# Mutations in a minibinder against a family 1 glycosyl transferase

The target is a bacterial glycosyl transferase of family 1.

Target sequence: MKISIGTNIQEGPWGGGNLFAINFKEFLESNGHKVVFNLDDEDIDIILLTEPRRTSPSSAFTNYNVQDYILYRNPDALAVHRINECDEHKDTNFINKYIAFANRCADATVFVSSWIKDIYVNYEHIENKPYEVILAGANKNIFNANNLVKWNKKINLN

Starting binder sequence: GITRFFQVEVEDEDEDAEVDVEVALKITLLDDGKISVRVEELVINKENPEDVSLRAKDIELDDVDELIELIKYIKSGGRVVGPDDEIN

A model of the two together, with the target as the first chain:
């Protein structure tokens, strides 16, 4: 498969988001997948949205870019939103609304913990779409056979 | 009915406005051919981007042509949702 990761890998102290993207790329490539960090190719199978905020230097593409790609370039692409950030971690009051708003472009969501999942599902009331809780040390499970079957838009019977 | 989200990127932003706006439409196709749209706005204070509010308003449209015109209106910077539509 070809997977696009929405992280703009930065030099310096950008921490966990950078490390996730580097390690996940290495894992995917070791399993025979192609990894890119943009939406330039017309044959992307899976889009992993990580940082939707246009003003964040770690963002490779936004939720708008994901939507436009699926509408105009490859309607068969699967959009997955990985949520690893919340206001409660940062002691802020705006991140949850922004991330929940951006989540609307995704077909499925991966939360890095049950606690973060509860924030977005129970308090921010994100759209009732497929999700999984996958701890940061278990990233190999994100695109397993079970999740790909659950997230396949072509098997929508309703 | 079938429900879809469509996020609208505002193209004709007013540089003098005090806020930035992100817009999403929750579009439901009704059995009679009408369209229910929930217009959601994420309103961001330009001088304090941590000052964010969510607003929403429900609209019923007669057909797809009205939906297209709504999208064009929003893309051009038009606003459907006001301060009285703020939600928690």
């Amino acid at each position: 498969m070809k997977i696009s990761i929405g992280t703009n890998i930065q030099e310096g102290p950008w921490g966990g988001g950078n490390l996730f993207a580097i390690n996940f790329k290495e894992f995917l490539e070791s399993n025979g997948h192609k990894v890119v960090f943009n939406l330039d190719d017309e044959d992307i199978d899976i889009i992993l949205l990580t940082e939707p905020r246009r003003t964040s230097p770690s963002s490779a593409f936004t939720n708008y870019n994901v939507q436009d790609y699926i509408l105009y370039r490859n309607p068969d692409a699967l959009a997955v939103h990985r949520i690893n950030e919340c206001d409660e971690h940062k002691d802020t009051n705006f991140i949850n609304k922004y991330i929940a708003f951006a989540n609307r472009c995704a077909d499925a969501t991966v939360f890095v913990s049950s606690w973060i999942k509860d924030i977005y599902v129970n308090y921010e009331h994100i759209e009732n779409k497929p999700y999984e809780v996958i701890l940061a040390g278990a990233n190999k499970n994100i695109f397993n056979a079970n999740n790909l079957v659950k997230w396949n838009k072509k098997i929508n019977l309703n | 009915g079938i429900t879809r989200f469509f996020q609208v990127e505002v193209e004709d932003e007013d540089e003098d406005a005090e806020v930035d706006v992100e817009v999403a439409l929750k579009i439901t196709l009704l059995d009679d051919g009408k369209i229910s749209v929930r217009v959601e706005e994420l309103v961001i204070n330009k001088e304090n981007p941590e000052d964010v509010s969510l607003r929403a308003k429900d609209i019923e449209l007669d057909d797809v042509d009205e939906l297209i015109e709504l999208i064009k209106y929003i893309k051009s910077g038009g606003r459907v949702v006001g301060p009285d539509d703020e939600i928690n």

All structures and outcomes here are computed rather than measured, and real binding may differ.

## P49D

The binder's loop residue P49 only grazes the target's F94. Compared with the starting design, P49D produces tighter predicted binding, and this variant becomes the reference. D49 forms a salt bridge with target R53, a hydrogen bond to T55 and a backbone hydrogen bond to Y98, while binder V52 gains contacts with target K97 and Y98. Anchoring this loop apparently outweighs the loss of the salt bridges from binder E9 and E13 to target R54.

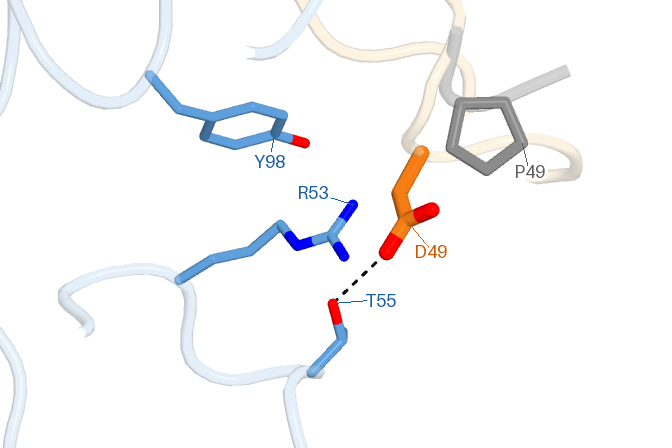
P49D is shown with the old side chain in gray, the new one in orange and target R53, T55 and Y98 in blue. These views use one predicted model apiece and draw its polar contacts as dashes; the discussion ignores those that don't recur across predictions.

## D49L+L54Y

Binder D49 holds target R53, T55 and Y98, and L54, on strand 4, rests against target K97. With D49L+L54Y, predicted affinity falls sharply. L49 merely brushes target F94, and Y54 hardly reaches K97 and R104. Leucine cannot reproduce the carboxylate's bonds, which is a likely cause, although the tyrosine may contribute.

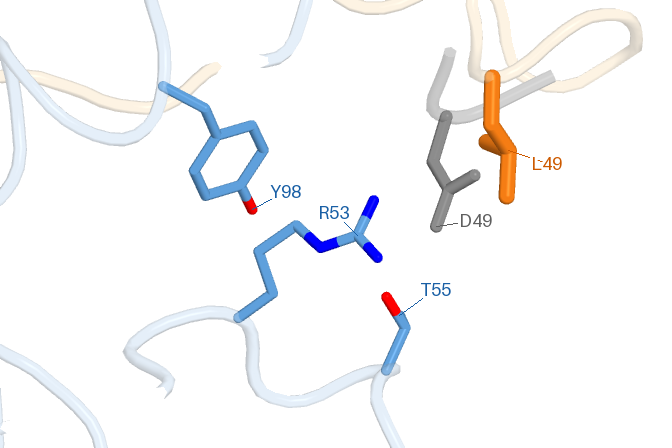
D49L is shown beside target R53, T55 and Y98.

## Q7M

Q7, on binder strand 1, hydrogen bonds to target N63 and lies against N63 and Y64. Following Q7M, modelled binding is enhanced, and the mutation is carried forward. M7 keeps the backbone hydrogen bond to target Q67 and settles among Y64, Q67 and F101. A flexible, nonpolar side chain seems to suit these aromatic surroundings better than an amide.

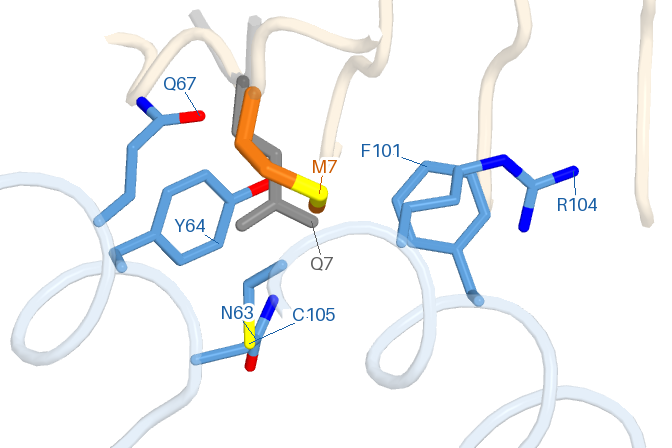
Q7M is shown among target N63, Y64, Q67, F101, R104 and C105.

## R4A+E22A

Binder R4, on strand 1, has no lasting target contact, while E22, on strand 2, leans on target Y64 and F101. R4A+E22A is predicted to be detrimental to binding. A22 still touches both rings and A4 stays uninvolved, so the contacts do not explain the decline. Alanine may simply cover less of the aromatic surface.

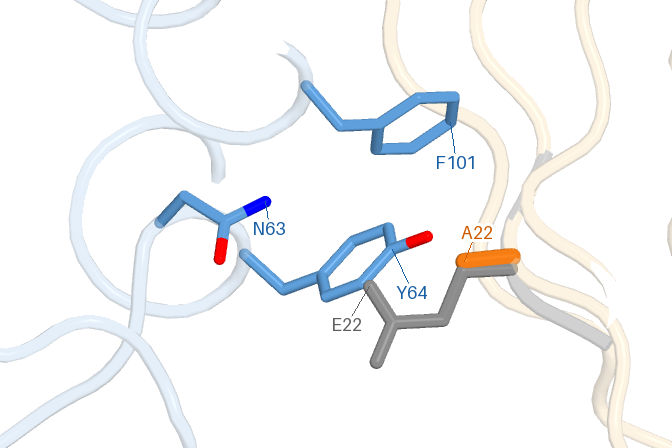
E22A is shown with target N63, Y64 and F101.

## E22R+E41V+E50K+V52G

In the binder, E22 meets target Y64 and F101, E41 on strand 3 skims F101, and loop residue E50 touches F94. V52, on strand 4, sits against target F94, K97 and Y98, with a backbone hydrogen bond to K97. These mutations likely make a much looser binder than the reference.

R22 adds a hydrogen bond to target Y98, K50 trades F94 for D91 and N93, and V41 remains marginal. G52 retains only a faint contact with target F94. Removing the valine's packing and making its strand more flexible could outweigh the new polar bonds, though no mutation is isolated.

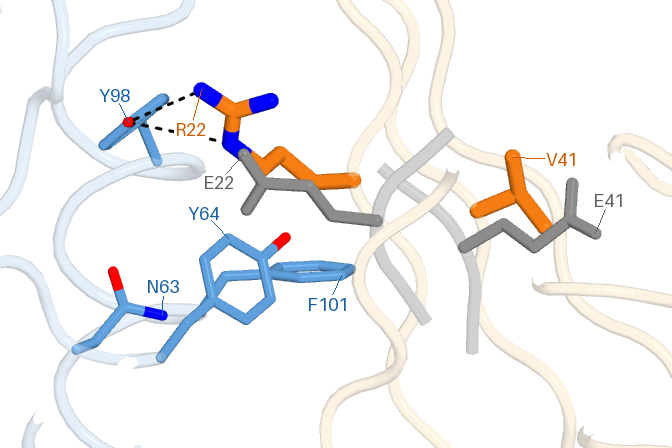
E22R and E41V are shown near target N63, Y64, Y98 and F101.

## F5H+F6H

On binder strand 1, F5 lies against target R104, and F6 against Q67 and L71. Compared with the reference, F5H+F6H produces looser computed binding. H5 contacts target E127 instead of R104, and H6 scarcely reaches its former partners. The smaller, more polar rings may pack less well at one or both positions.

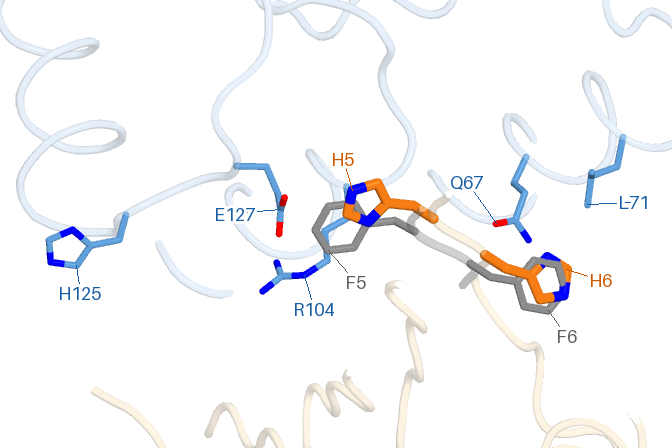
F5H and F6H are shown with target Q67, L71, R104, H125 and E127.

## F6Y+E9Q+V23L+A24M

Binder F6 covers target Q67 and L71, and loop residue E9 touches target Y64 near the like-charged D68. On binder strand 2, V23 makes a backbone hydrogen bond to target Y64, and A24 faces F101. With these mutations, predicted affinity drops steeply.

Y6 and Q9 preserve the earlier packing, but L23 loses its hydrogen bond and M24 extends to target R104. Binder D49 also loses its bonds to target T55 and Y98. Extra bulk on strand 2 may shift the binder enough to disturb that loop.

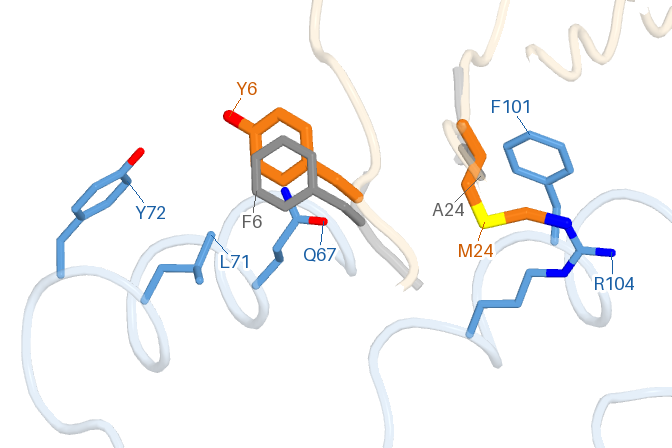
F6Y and A24M are shown with target Q67, L71, Y72, F101 and R104.

## F6V+S53H

Binder F6 rests on target Q67 and L71, while S53, on strand 4, just reaches target K97. Following F6V+S53H, modelled binding is reduced. V6 only grazes target Q67, and H53 finds no stable partner. Lost packing is a possible cause, but an effect of histidine on strand 4 cannot be separated from it.

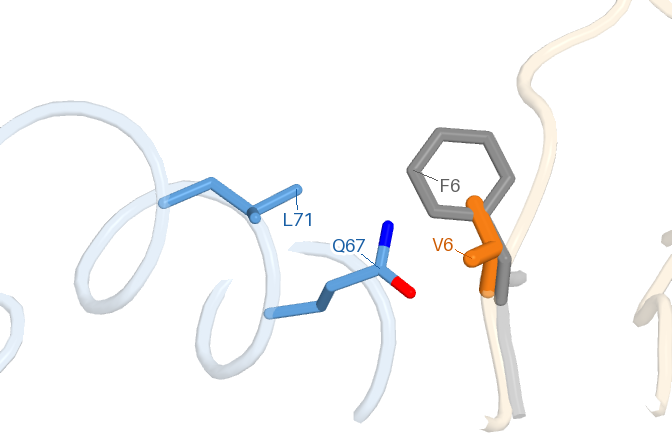
F6V is shown beside target Q67 and L71.

## L54W+D85Q

Binder L54 touches target K97, and loop residue D85 makes no persistent contact. L54W+D85Q is predicted to benefit binding, and both mutations enter the reference. W54 spreads across target K97, A100, F101 and R104, while Q85 remains unengaged. The broad indole is the likelier source of the gain, covering surface that tyrosine did not in D49L+L54Y, although it is not tested alone.

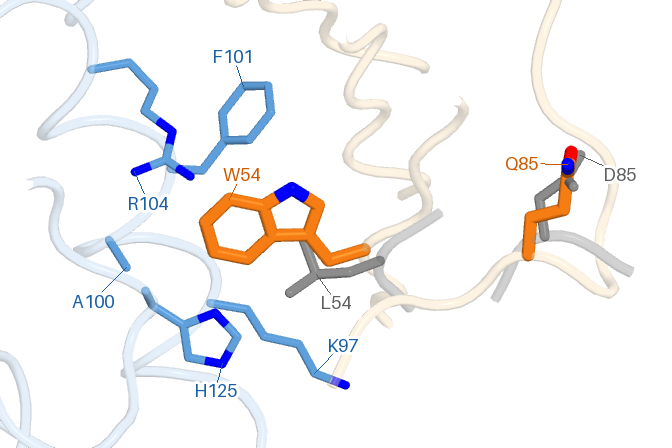
L54W and D85Q are shown with target K97, A100, F101, R104 and H125.

## F5L+E40D

Binder F5 contacts target R104 and E127, and E40, on strand 3, forms a salt bridge with R104. F5L+E40D likely makes the binder neither tighter nor looser, so the reference stands. L5 keeps both partners and D40 keeps the bridge, suggesting that these positions tolerate smaller side chains of similar chemistry.

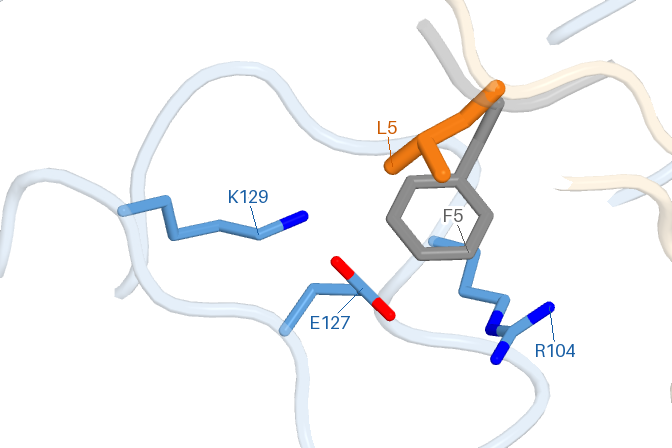
F5L is shown near target R104, E127 and K129.

## M7I+E40V+I44M+N88S

Binder M7 nestles among target Y64, Q67, F101 and R104. On binder strand 3, E40 pairs with target R104 and I44 touches Y98, while the terminal N88 brushes target E124 and H125. Compared with the reference, this variant produces far looser predicted binding.

The binder cannot be placed reliably on the target, so its new contacts are unknown. A branched side chain at position 7 and the missing charge at position 40 are plausible but unproven causes.

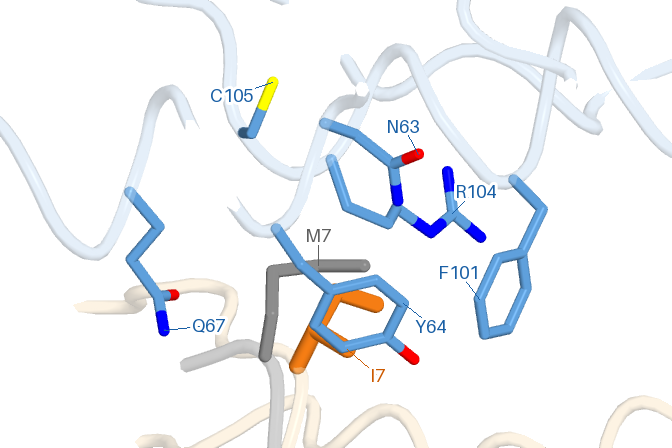
M7I is overlaid on the earlier design's pose, with target N63, Y64, Q67, F101, R104 and C105.

## F5W+F6L+D20S+S76R

Binder F5 touches target R104 and E127, F6 touches Q67 and L71, and D20, on strand 2, pairs with target R54. S76, in the binder's helix, has no regular partner. With these mutations, predicted affinity rises, and all are carried forward.

W5 retains its packing and adds a hydrogen bond to target E127, a plausible source of the gain because indole has a donor that phenylalanine lacks. L6 makes only faint contact, and neither S20 nor R76 engages the target. The ring at position 6 and the bridge to target R54 thus appear dispensable in this combination.

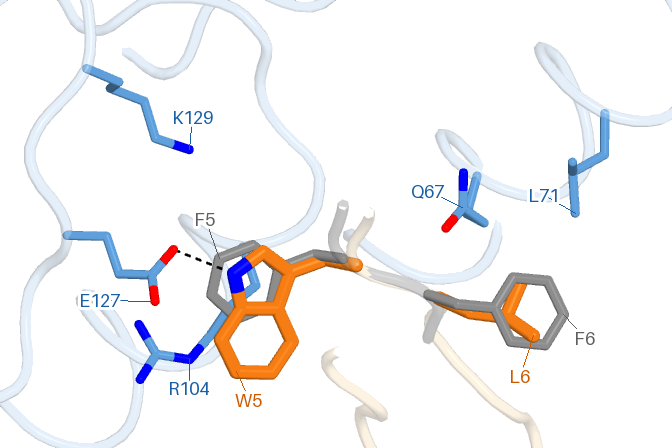
F5W and F6L are shown with target Q67, L71, R104, E127 and K129.

## L6I+E9K+I44V+V52F

Binder L6 skims target Q67 and L71, and E9 lies near D68. Binder I44 and V52 both rest on target Y98, with V52 also engaging F94 and K97. Following these mutations, computed binding is greatly reduced.

I6 and K9 make little contact, V44 falls short of the target, and F52 lies against target N93, F94 and K97. Binder positions 44, 49 and 52 all lose their hold on target Y98, which may account for much of the decline.

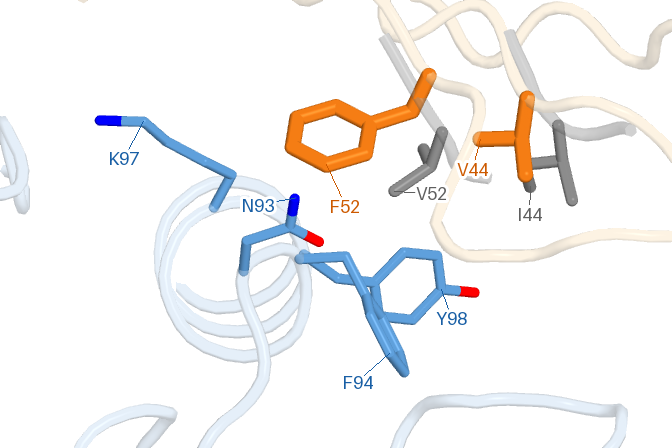
V52F and I44V are shown with target N93, F94, K97 and Y98.

## A24M

The methyl group of binder A24 sits against target F101. Applied alone, A24M is predicted to be detrimental to binding. M24 reaches target F101, R104 and C105, but binder M7 loses its packing against F101 and R104. The two methionines appear to compete for the same space.

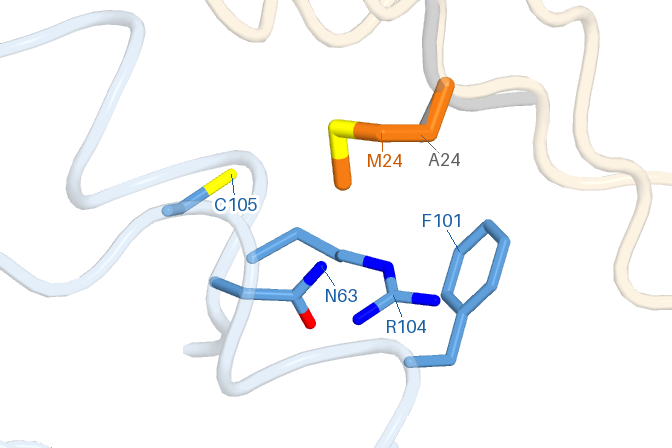
A24M is shown among target N63, F101, R104 and C105.

## E9M

Binder E9 places a negative charge close to target D68. E9M likely leaves binding about as tight as in the reference, and it is not kept. M9 removes the like-charge pairing and touches target Y64, so neither feature seems to matter much in this loop.

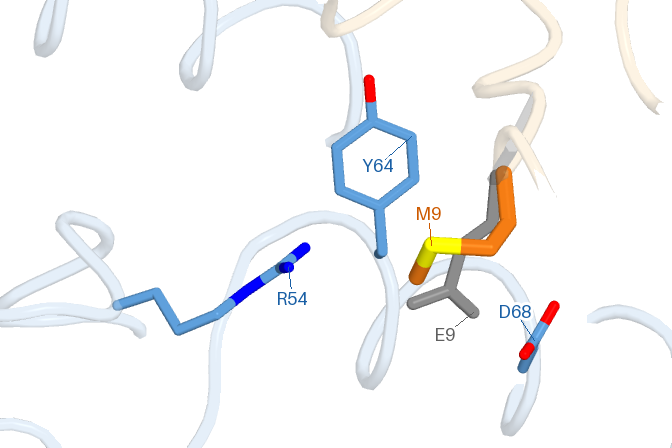
E9M is shown near target R54, Y64 and D68.

## A24I

Binder A24 lies against target F101, a partner it shares with M7. Compared with the reference, A24I produces much looser modelled binding. I24 touches target F101 and R104, while binder M7 loses F101 and W5 loses its hydrogen bond to target E127. Crowding is again the likely cause, and isoleucine, branched near the backbone, may be less able than methionine to bend away.

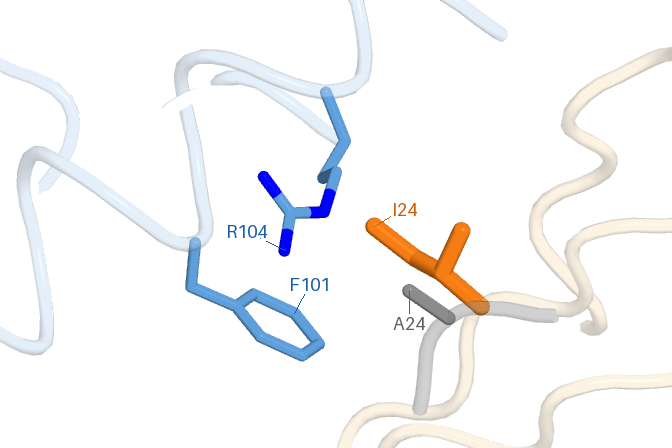
A24I is shown beside target F101 and R104.

## V23L+N88D

Both binder residues make backbone hydrogen bonds, V23 to target Y64 and N88 to target Y123 and H125. With V23L+N88D, predicted affinity falls. L23 and D88 lose those bonds and keep only glancing contacts, and binder D49 lets go of target R53 and T55. Both variants containing V23L weaken this loop's contacts, hinting that leucine alters how the binder sits.

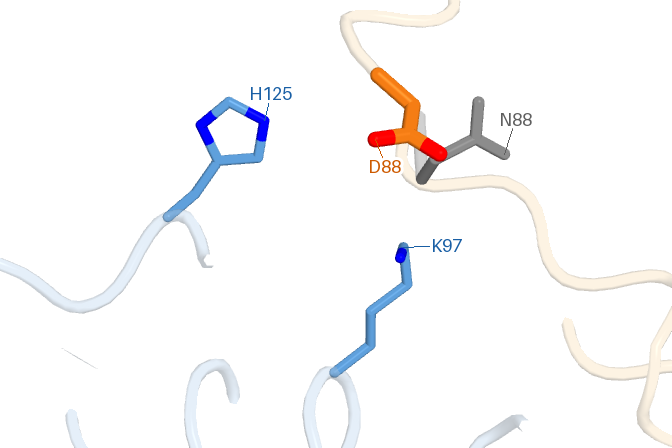
N88D is shown with target K97 and H125.

## E50D+N88R

Binder E50 rests on target F94, and the backbone of N88 bonds to target Y123 and H125. Following E50D+N88R, expected binding is reduced. D50 bonds to target N93 instead, and R88 to the backbone of target E124. Binder V23 loses its bond to target Y64, and binder K26 its salt bridge with E127. The new bonds apparently do not repay these losses.

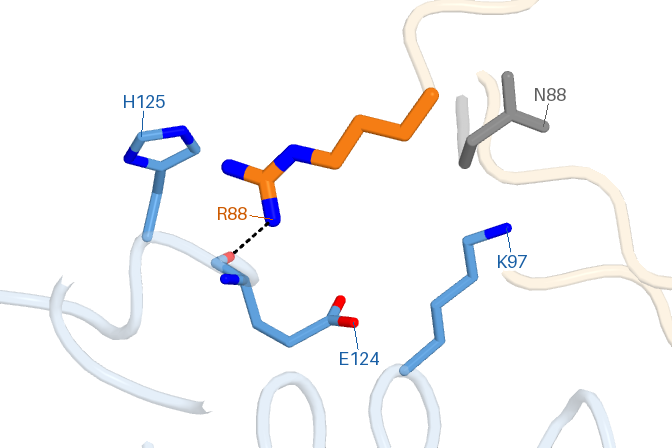
N88R is shown with target K97, E124 and H125.

## The final design

The best design comes from the F5W+F6L+D20S+S76R variant and also carries P49D, Q7M and L54W+D85Q. It is predicted to bind far more tightly than the starting design, with a confidently modelled interface.

Final binder sequence: GITRWLMVEVEDEDEDAEVSVEVALKITLLDDGKISVRVEELVINKENDEDVSWRAKDIELDDVDELIELIKYIKRGGRVVGPDQEIN

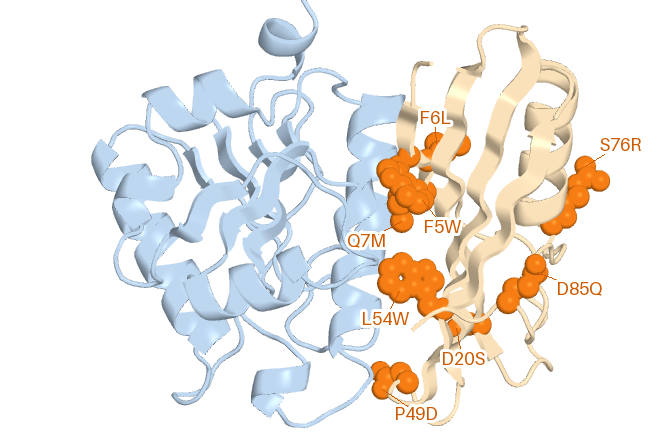
The final complex is shown with the target in pale blue, the binder in pale orange and side chains that differ from the start as orange spheres.

## What this target wants from a binder

The predictions favor nonpolar coverage of target Y64, F101 and the stalk of R104, supplied by a flexible methionine at binder position 7 and a broad tryptophan at 54. Position 24 does best as alanine, leaving room for M7. An aspartate at 49 anchors its loop to target R53, T55 and Y98. The preferences at 7, 24 and 49 rest on single mutations, while the others are inferred from combinations or contacts.

Around this core, the favored binder keeps L42, I44 and V52 against target Y98, and E22 against Y64 and F101. Binder W5 and K26 engage target E127, and an acidic side chain at 40 pairs with R104. Binder V23 and N88 add backbone hydrogen bonds.

The predictions argue most directly against bulk at position 24. They also disfavor variants that remove the carboxylate at 49, put glycine or phenylalanine at 52, or replace E22, V23, I44 or N88. Added contacts offer little predicted benefit when they displace M7 or loosen the binder's hold on target Y98.